The target is a glycosyltransferase from Rhodohalobacter, possibly a single domain of the protein.

Target sequence: MGENLLIIFVKTPEKGRVKTRLAASVGDDKALNIYKKLLDITAETAAGVHATKRVSYSKSVVIDDQFDVNIFEKTVQSNGDLGRKMKSAIHAGFEQGFKRVILIGSDCPGISSNLIDDAFDRLKSVDCTIGPSDDGGYYLIGMSRFLPEIFDDIEWSTNSVCETTIEKLEESGATYSKLTVLNDIDTESDLMKSDLRI

Starting minibinder sequence: MELSKEEVREAVEEAMKKVEKLREKEDDPDYLFVFFDAHFQRAYLEKKQGGDRKALAEFKIKLYKLFIELYKEGKLGEFLEKVEKL

In silico complex, binder last:
């Protein structure tokens, strides 16, 4: 297998436990179906990336879902906040000897295989790649060496996550490259702006 | 196809060596399991080409439950022995 690891973070799809802001507008059933469509897109996109592929589930592994076990390794996220979850997943990748590790979420319908492959190519020249989302977070974080400090002391539910992460990179002297800004689907407004068909 | 018991044992032993090094710095069992799981799967698939990946994924769910249980009881040293009984 190559030098690249792609980690995909997935919430185990349960009605009432995914897309709760969207569900407040469109109901729990529709919100769950929209999340499953986002998972379809994420799985298709990730399958096309030139990397070892690993899905990390928020609760329990789902054997028979959009992520084919013959393409994707399947595991769980650790406990703790989002920073500890990402830190543990990325740490395991570097300890296995991968030279470049990228982690993506599953909420961004605009992500593409080419964008992720480009992010891996950029990691040959920089320490970190970051894909900013419109809401102030990021849909992608990648590293060419383990940088655990950028996950510490982040307020994960705020619109300042990406900005704070970049400040930490700059303070540490790490080099980074920003990818195009994309939009996560979290509200009905986000859905109406997207190309998702329901 | 079923999992190879010998290759499971060898892959568990390899992965646990990595976990024991991490335990010197980390006491969160879920963090330790993420580490174990990544190393175990790679070690097993390197030994058993053409192995049943679905059976492996199902087995790893059992490994997770066992790992966490033994860690909480202070008995992670029994992990390999208990895995052989799964």
């Amino acid at each position: 297998m190559g030098e690249n690891l792609l980690i995909i973070f997935v919430k185990t799809p349960e009605k009432g436990r995914v897309k709760t802001r969207l569900a407040a507008s469109v109901g729990d059933d529709k919100a769950l179906n929209i999340y499953k469509k986002l998972l379809d897109i994420t799985a298709e996109t990730a399958a096309g990336v030139h990397a070892t592929k690993r899905v990390s589930y928020s609760k329990s592994v789902v054997i028979d879902d959009q992520f084919d076990v013959n393409i994707f390794e399947k595991t769980v996220q650790s406990n703790g906040d989002l920073g500890r979850k990402m830190k543990s997943a990325i740490h395991a990748g570097f300890e296995q000897g991968f030279k470049r590790v990228i982690l993506i979420g599953s909420d961004c319908p605009g992500i593409s295989s080419n964008l992720i492959d480009d992010a891996f190519d950029r990691l040959k020249s920089v320490d970190c790649t970051i894909g900013p989302s419109d809401d102030g977070g990021y849909y992608l974080i990648g590293m060419s060496r383990f940088l655990p400090e950028i996950f510490d002391d982040i307020e994960w539910s705020t619109n300042s996550v990406c900005e704070t992460t970049i400040e930490k990179l700059e303070e540490s002297g790490a080099t980074y490259s920003k990818l195009t800004v994309l939009n996560d689907i979290d509200t009905e407004s986000d859905l109406m702006k997207s190309d998702l068909r329901i | 196809m079923e999992l190879s018991k010998e290759e499971v044992r060898e892959a568990v032993e390899e992965a646990m060596k990595k976990v024991e090094k991490l335990r010197e710095k980390e006491d969160d069992p879920d963090y330790l399991f993420v580490f174990f799981d990544a190393h175990f799967q790679r070690a097993y698939l390197e030994k058993k080409q053409g192995g049943d990946r679905k059976a492996l994924a199902e087995f790893k769910i059992k490994l997770y439950k066992l790992f966490i249980e033994l860690y909480k009881e202070g008995k992670l040293g029994e992990f390999l022995e208990k895995v052989e009984k799964l």

All structures and binding effects described here were computed, and none was measured.

## Variant 1: K54P+E58K

The starting design served as the first reference, and K54P+E58K changed its third helix. Both original residues rested against I63 in a target loop, and K54 also formed a salt bridge with the target's D64.

The pair was predicted to strongly destabilize the complex and was discarded. No reliable binding pose emerged. Proline cannot form the salt bridge and can strain a helix, while E58K reverses a charge near the same acidic loop, so either substitution or both could have been responsible.

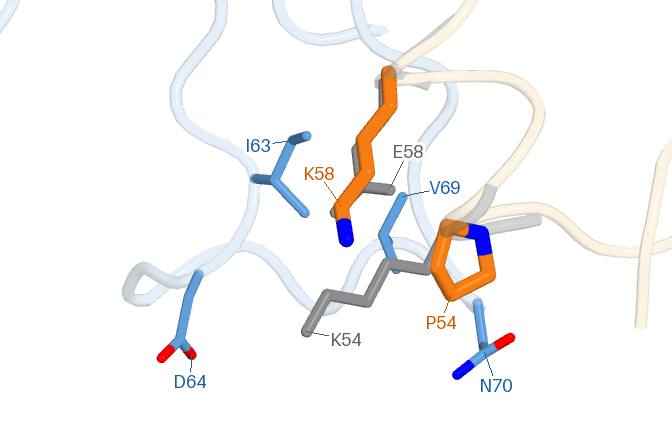
K54P+E58K near target residues I63, D64, V69 and N70, with old side chains in gray, new ones in orange and target residues in blue. Only one of the repeated predictions is pictured each time, with dashes for its possible hydrogen bonds; the text goes by what most predictions agree on, which may be fewer bonds.

## Variant 2: R53L

R53, also in the binder's third helix, lay against the target's V69 and N70 and hydrogen-bonded to the backbone of V69.

R53L was predicted to destabilize the complex, so arginine stayed. Leucine still touched N70 but lost its hold on V69. Its shorter, nonpolar side chain cannot donate a hydrogen bond, which probably mattered in a reference that used one here.

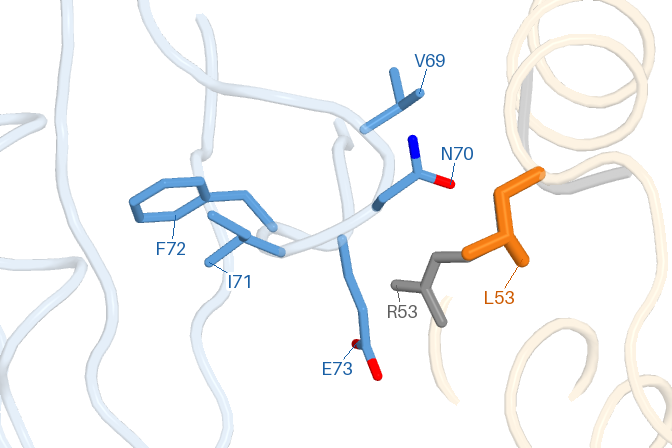
R53L beside the target stretch from V69 to E73.

## Variant 3: Y31F

Y31F removed a single hydroxyl group from the binder's second helix. The tyrosine had leaned on S88 and formed a hydrogen bond with H91, both in a target helix.

Strong destabilization of the complex was predicted, and the substitution was rejected. The variant could not be placed on the target with confidence. Because phenylalanine preserves the ring, the likely cause was the loss of the hydroxyl and its bond to H91.

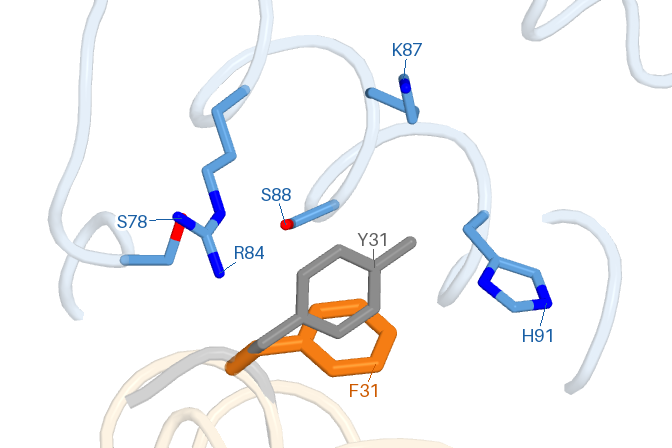
Y31F with target residues S78, R84, K87, S88 and H91.

## Variant 4: A38K

A38, in the binder's second helix, sat against the target's Q96 and hydrogen-bonded to it through the backbone.

Lysine here was predicted to destabilize the complex severely, and alanine was retained. With no dependable pose, the explanation was only an inference: a long, charged side chain may not fit where a methyl group had allowed close approach, particularly with the target's positive R54 nearby.

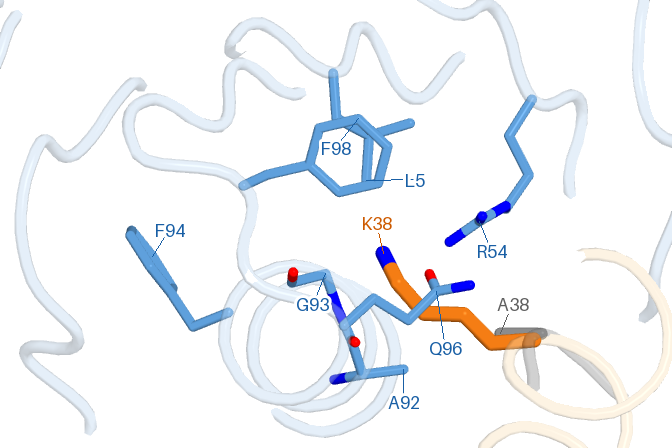
A38K laid onto the earlier design's pose, among target residues including R54, A92, Q96 and F98.

## Variant 5: R42V

One helical turn further along the binder, R42 donated a hydrogen bond to the backbone of the target's Q96.

The computation indicated that R42V would destabilize the complex, leaving the reference unchanged. Valine only grazed Q96. The position seemed to need a polar side chain long enough to bond with that residue, and valine is also less suited to a helix.

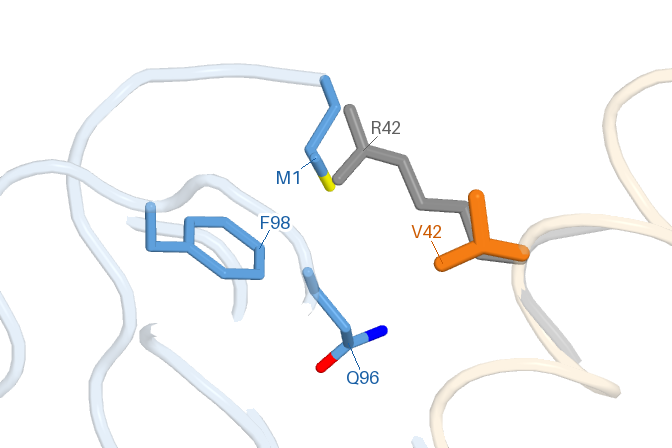
R42V near target residues M1, Q96 and F98.

## Variant 6: K65E

K65E reversed a charge in the binder's third helix, at a residue with no persistent contact with the target.

This substitution was predicted to stabilize the complex, and the variant became the reference. Glutamate made no lasting contact either, so direct interactions did not explain the gain. An effect on the binder's overall charge or on its own helix was possible.

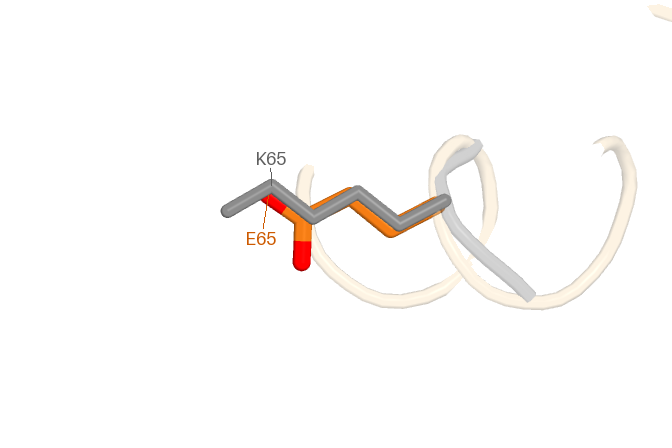
K65E, with no target residue close enough to be drawn.

## Variant 7: F35H

In the binder's second helix, F35 lay across H91, A92 and E95 of the target helix.

F35H was predicted to leave the stability of the complex about the same and was not adopted. Histidine stayed against H91 and A92, although neither it nor the binder's H39 kept contact with E95. A flat ring of either kind apparently covered this patch adequately.

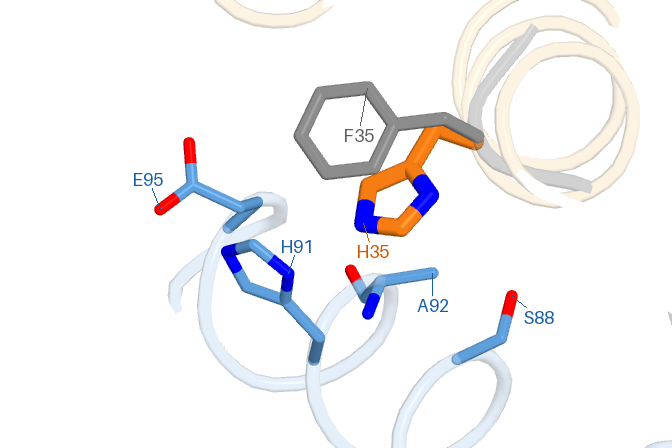
F35H facing target residues S88, H91, A92 and E95.

## Variant 8: A38Y+R53K

A38Y+R53K altered both contacting helices of the binder. A38 had its close contact and backbone hydrogen bond with the target's Q96, while R53, in this reference, touched only the target's N70.

Together they were predicted to destabilize the complex greatly, and neither was kept. K53 still touched N70. Y38 reached the target's R54, E73, Q96 and F98, but the backbone hydrogen bond disappeared. Elsewhere, the binder's Y31, F33 and V34 lost contact with the target's R84, V76 and S78, respectively.

The bulky ring may have levered the second helix out of place, gaining local contacts at the expense of others. That reading agreed with A38K, although a contribution from R53K could not be excluded.

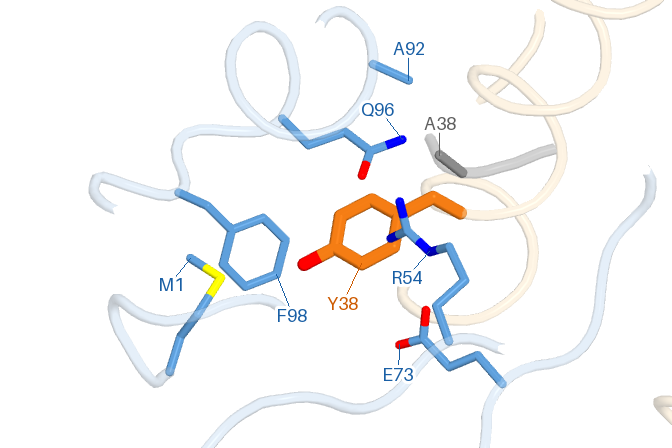
A38Y among target residues including R54, E73, Q96 and F98.

## Variant 9: V34I

V34I lengthened a side chain in the binder's second helix that had nestled against the target's S78 and S88.

No appreciable change in stability was predicted, so valine remained. Isoleucine touched V76, Q77 and S78 but gave up S88. The binder's D30, Y31 and F33 also lost packing against the target's N79, R84 and V76, respectively. The extra carbon seemed to redistribute contacts without improving the fit.

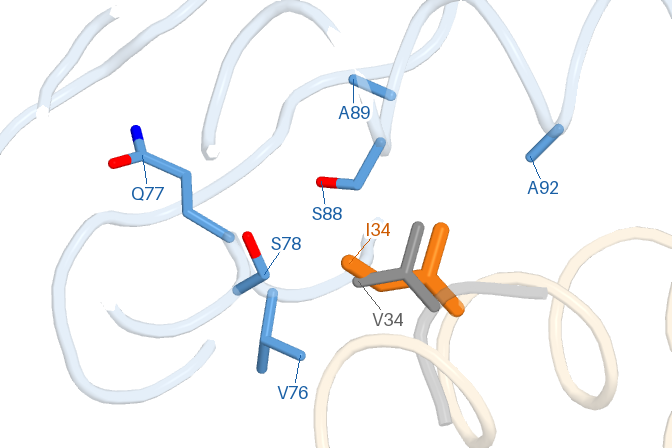
V34I with target residues V76, Q77, S78, S88, A89 and A92.

## Variant 10: Q41K+K60E

Both residues changed in Q41K+K60E faced a target strand. Q41, in the binder's second helix, rested on E73, and K60, in the third, hydrogen-bonded to the backbone of K74.

The combination was predicted to destabilize the complex sharply and was dropped. K41 took up a hydrogen bond to the K74 backbone but came close to the like charge of the target's R54. E60 hardly reached K74. The binder's R42 gained packing against the target's Q96, while its F35 lost contact with A92. Repulsion at position 41 and the loss of a donor at position 60 were both plausible causes, and this variant could not separate them.

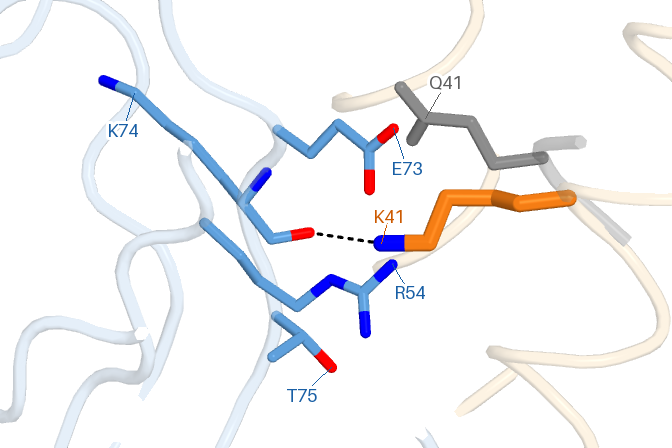
Q41K near target residues R54, E73, K74 and T75.

## Variant 11: Q41H+R42Q

Q41H+R42Q changed adjacent residues in the binder's second helix. Q41 contacted the target's E73, while R42 touched its M1 and hydrogen-bonded to the Q96 backbone.

Stabilization of the complex was predicted, and this variant, which also carried K65E, became the reference. H41 remained against E73. Q42 kept the M1 contact and formed a hydrogen bond with Q96 itself.

Unlike valine, glutamine preserved a polar link to Q96, and the largely uncharged histidine may have suited the space between the target's E73 and R54. Neither substitution was tested alone, so the gain belonged to the pair.

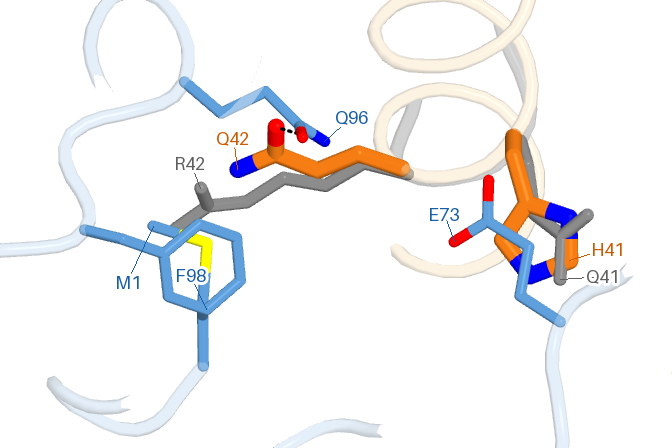
Q41H+R42Q with target residues M1, E73, Q96 and F98.

## Variant 12: R53L

R53L was applied again, now to the updated reference, in which the binder's R53 touched the target's N70 without a hydrogen bond to V69.

This time the predicted stability of the complex was essentially unchanged, and the substitution was not taken up. Leucine maintained the N70 contact. The earlier penalty had probably come from losing a bond that this reference no longer made, which suggested that a substitution's effect can depend on the rest of the design.

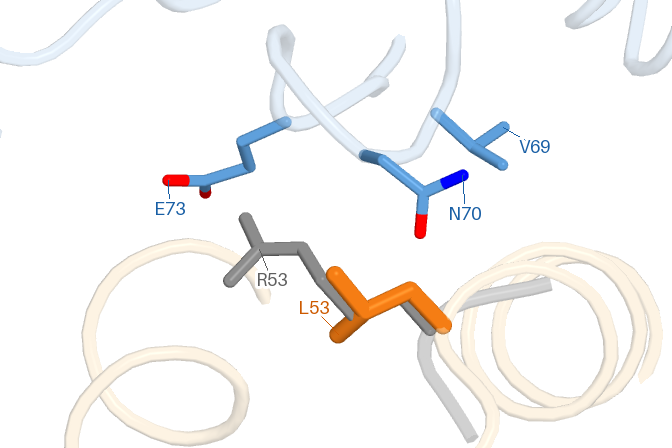
R53L beside target residues V69, N70 and E73.

## Variant 13: K54R

K54R exchanged one positive side chain for another in the binder's third helix, where lysine lay against the target's I63 and paired with D64.

The exchange was predicted to have little effect on the complex, and lysine was kept. Arginine reproduced both the packing and the salt bridge, so either long, basic residue appeared to serve.

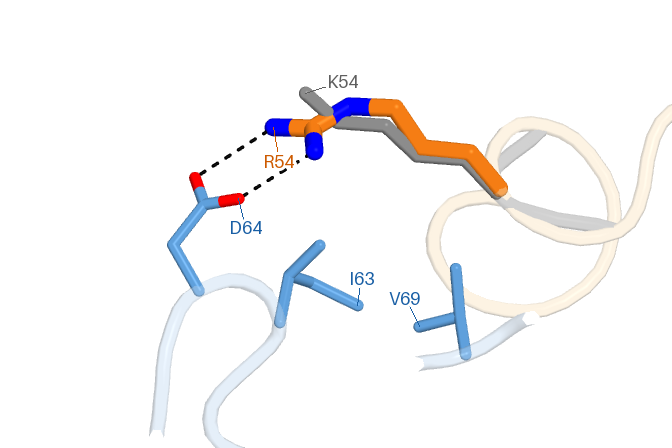
K54R with target residues I63, D64 and V69.

## Variant 14: E13I

E13 lay in the binder's first helix and had no sustained contact with the target.

E13I was predicted neither to stabilize nor to destabilize the complex noticeably, and the reference stood. Isoleucine also stayed clear of the target, so its hydrophobic surface presumably had nothing there to bury against.

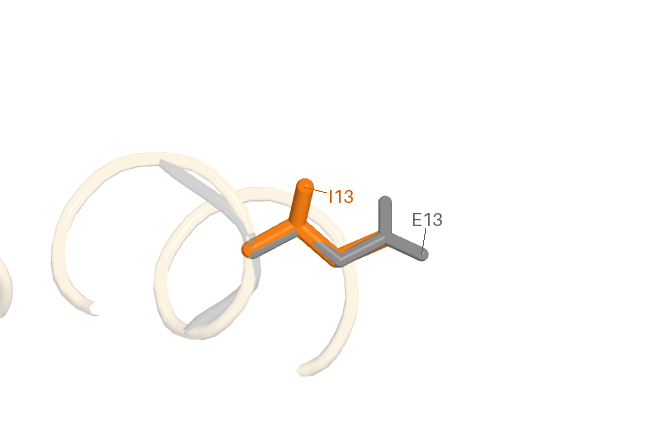
E13I, with no target residue near enough to be shown.

## Variant 15: A57S

A57S added a hydroxyl to a residue in the binder's third helix that only brushed the target's I63 and V69.

Predicted stability stayed about level, and the substitution was not carried forward. Serine made the same faint contacts, and the binder's K54 gained a contact with V69. The hydroxyl showed no bond to the target, which may explain why it added so little.

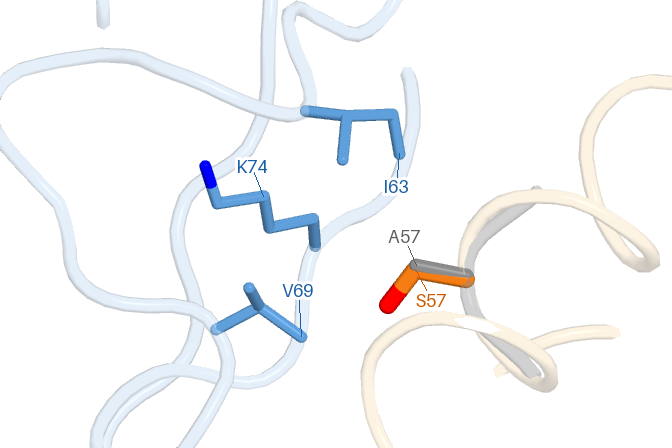
A57S near target residues I63, V69 and K74.

## What the predictions favor

The best design was variant 11, which carried Q41H+R42Q+K65E. Its interface was modelled with confidence, and it was predicted to form a much more stable complex than the starting design.

Final sequence: MELSKEEVREAVEEAMKKVEKLREKEDDPDYLFVFFDAHFHQAYLEKKQGGDRKALAEFKIKLYELFIELYKEGKLGEFLEKVEKL

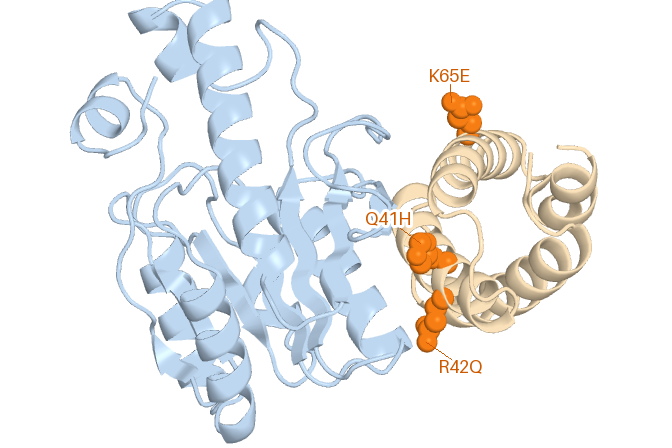
The final complex, with the target in pale blue, the binder in pale orange and the side chains that differ from the start as orange spheres.

The predictions favored a binder whose second helix lay closely along the target's S88–Q96 helix and E73–V76 strand. Tyrosine at binder position 31 supplied a hydroxyl for H91, and a small alanine at 38 allowed close approach to Q96. Position 34 accepted valine or isoleucine, and 35 accepted phenylalanine or histidine. Histidine at 41 with glutamine at 42 was the preferred pairing, touching E73 and hydrogen-bonding to Q96.

Around this core, the modelled interface used the binder's acidic E26 and D28 against the target's R84, and D30 and D37 to bond with N79 and T75. The binder's F33 and Y64 covered V76, and its I61 covered V61 and I63, though none of these binder positions was varied. In the third helix, lysine or arginine at 54 paired with the target's D64, and K60 engaged E73 and the K74 backbone. Glutamate was favored over lysine at 65 despite making no steady contact.

The predictions argued against removing the hydroxyl at 31, placing a large side chain at 38, or putting a short nonpolar one at 42. Leucine at 53 was unfavorable where arginine had bonded to the target's V69. K54P+E58K and Q41K+K60E, each of which reversed a charge and removed a polar interaction at the interface, were also combinations to avoid.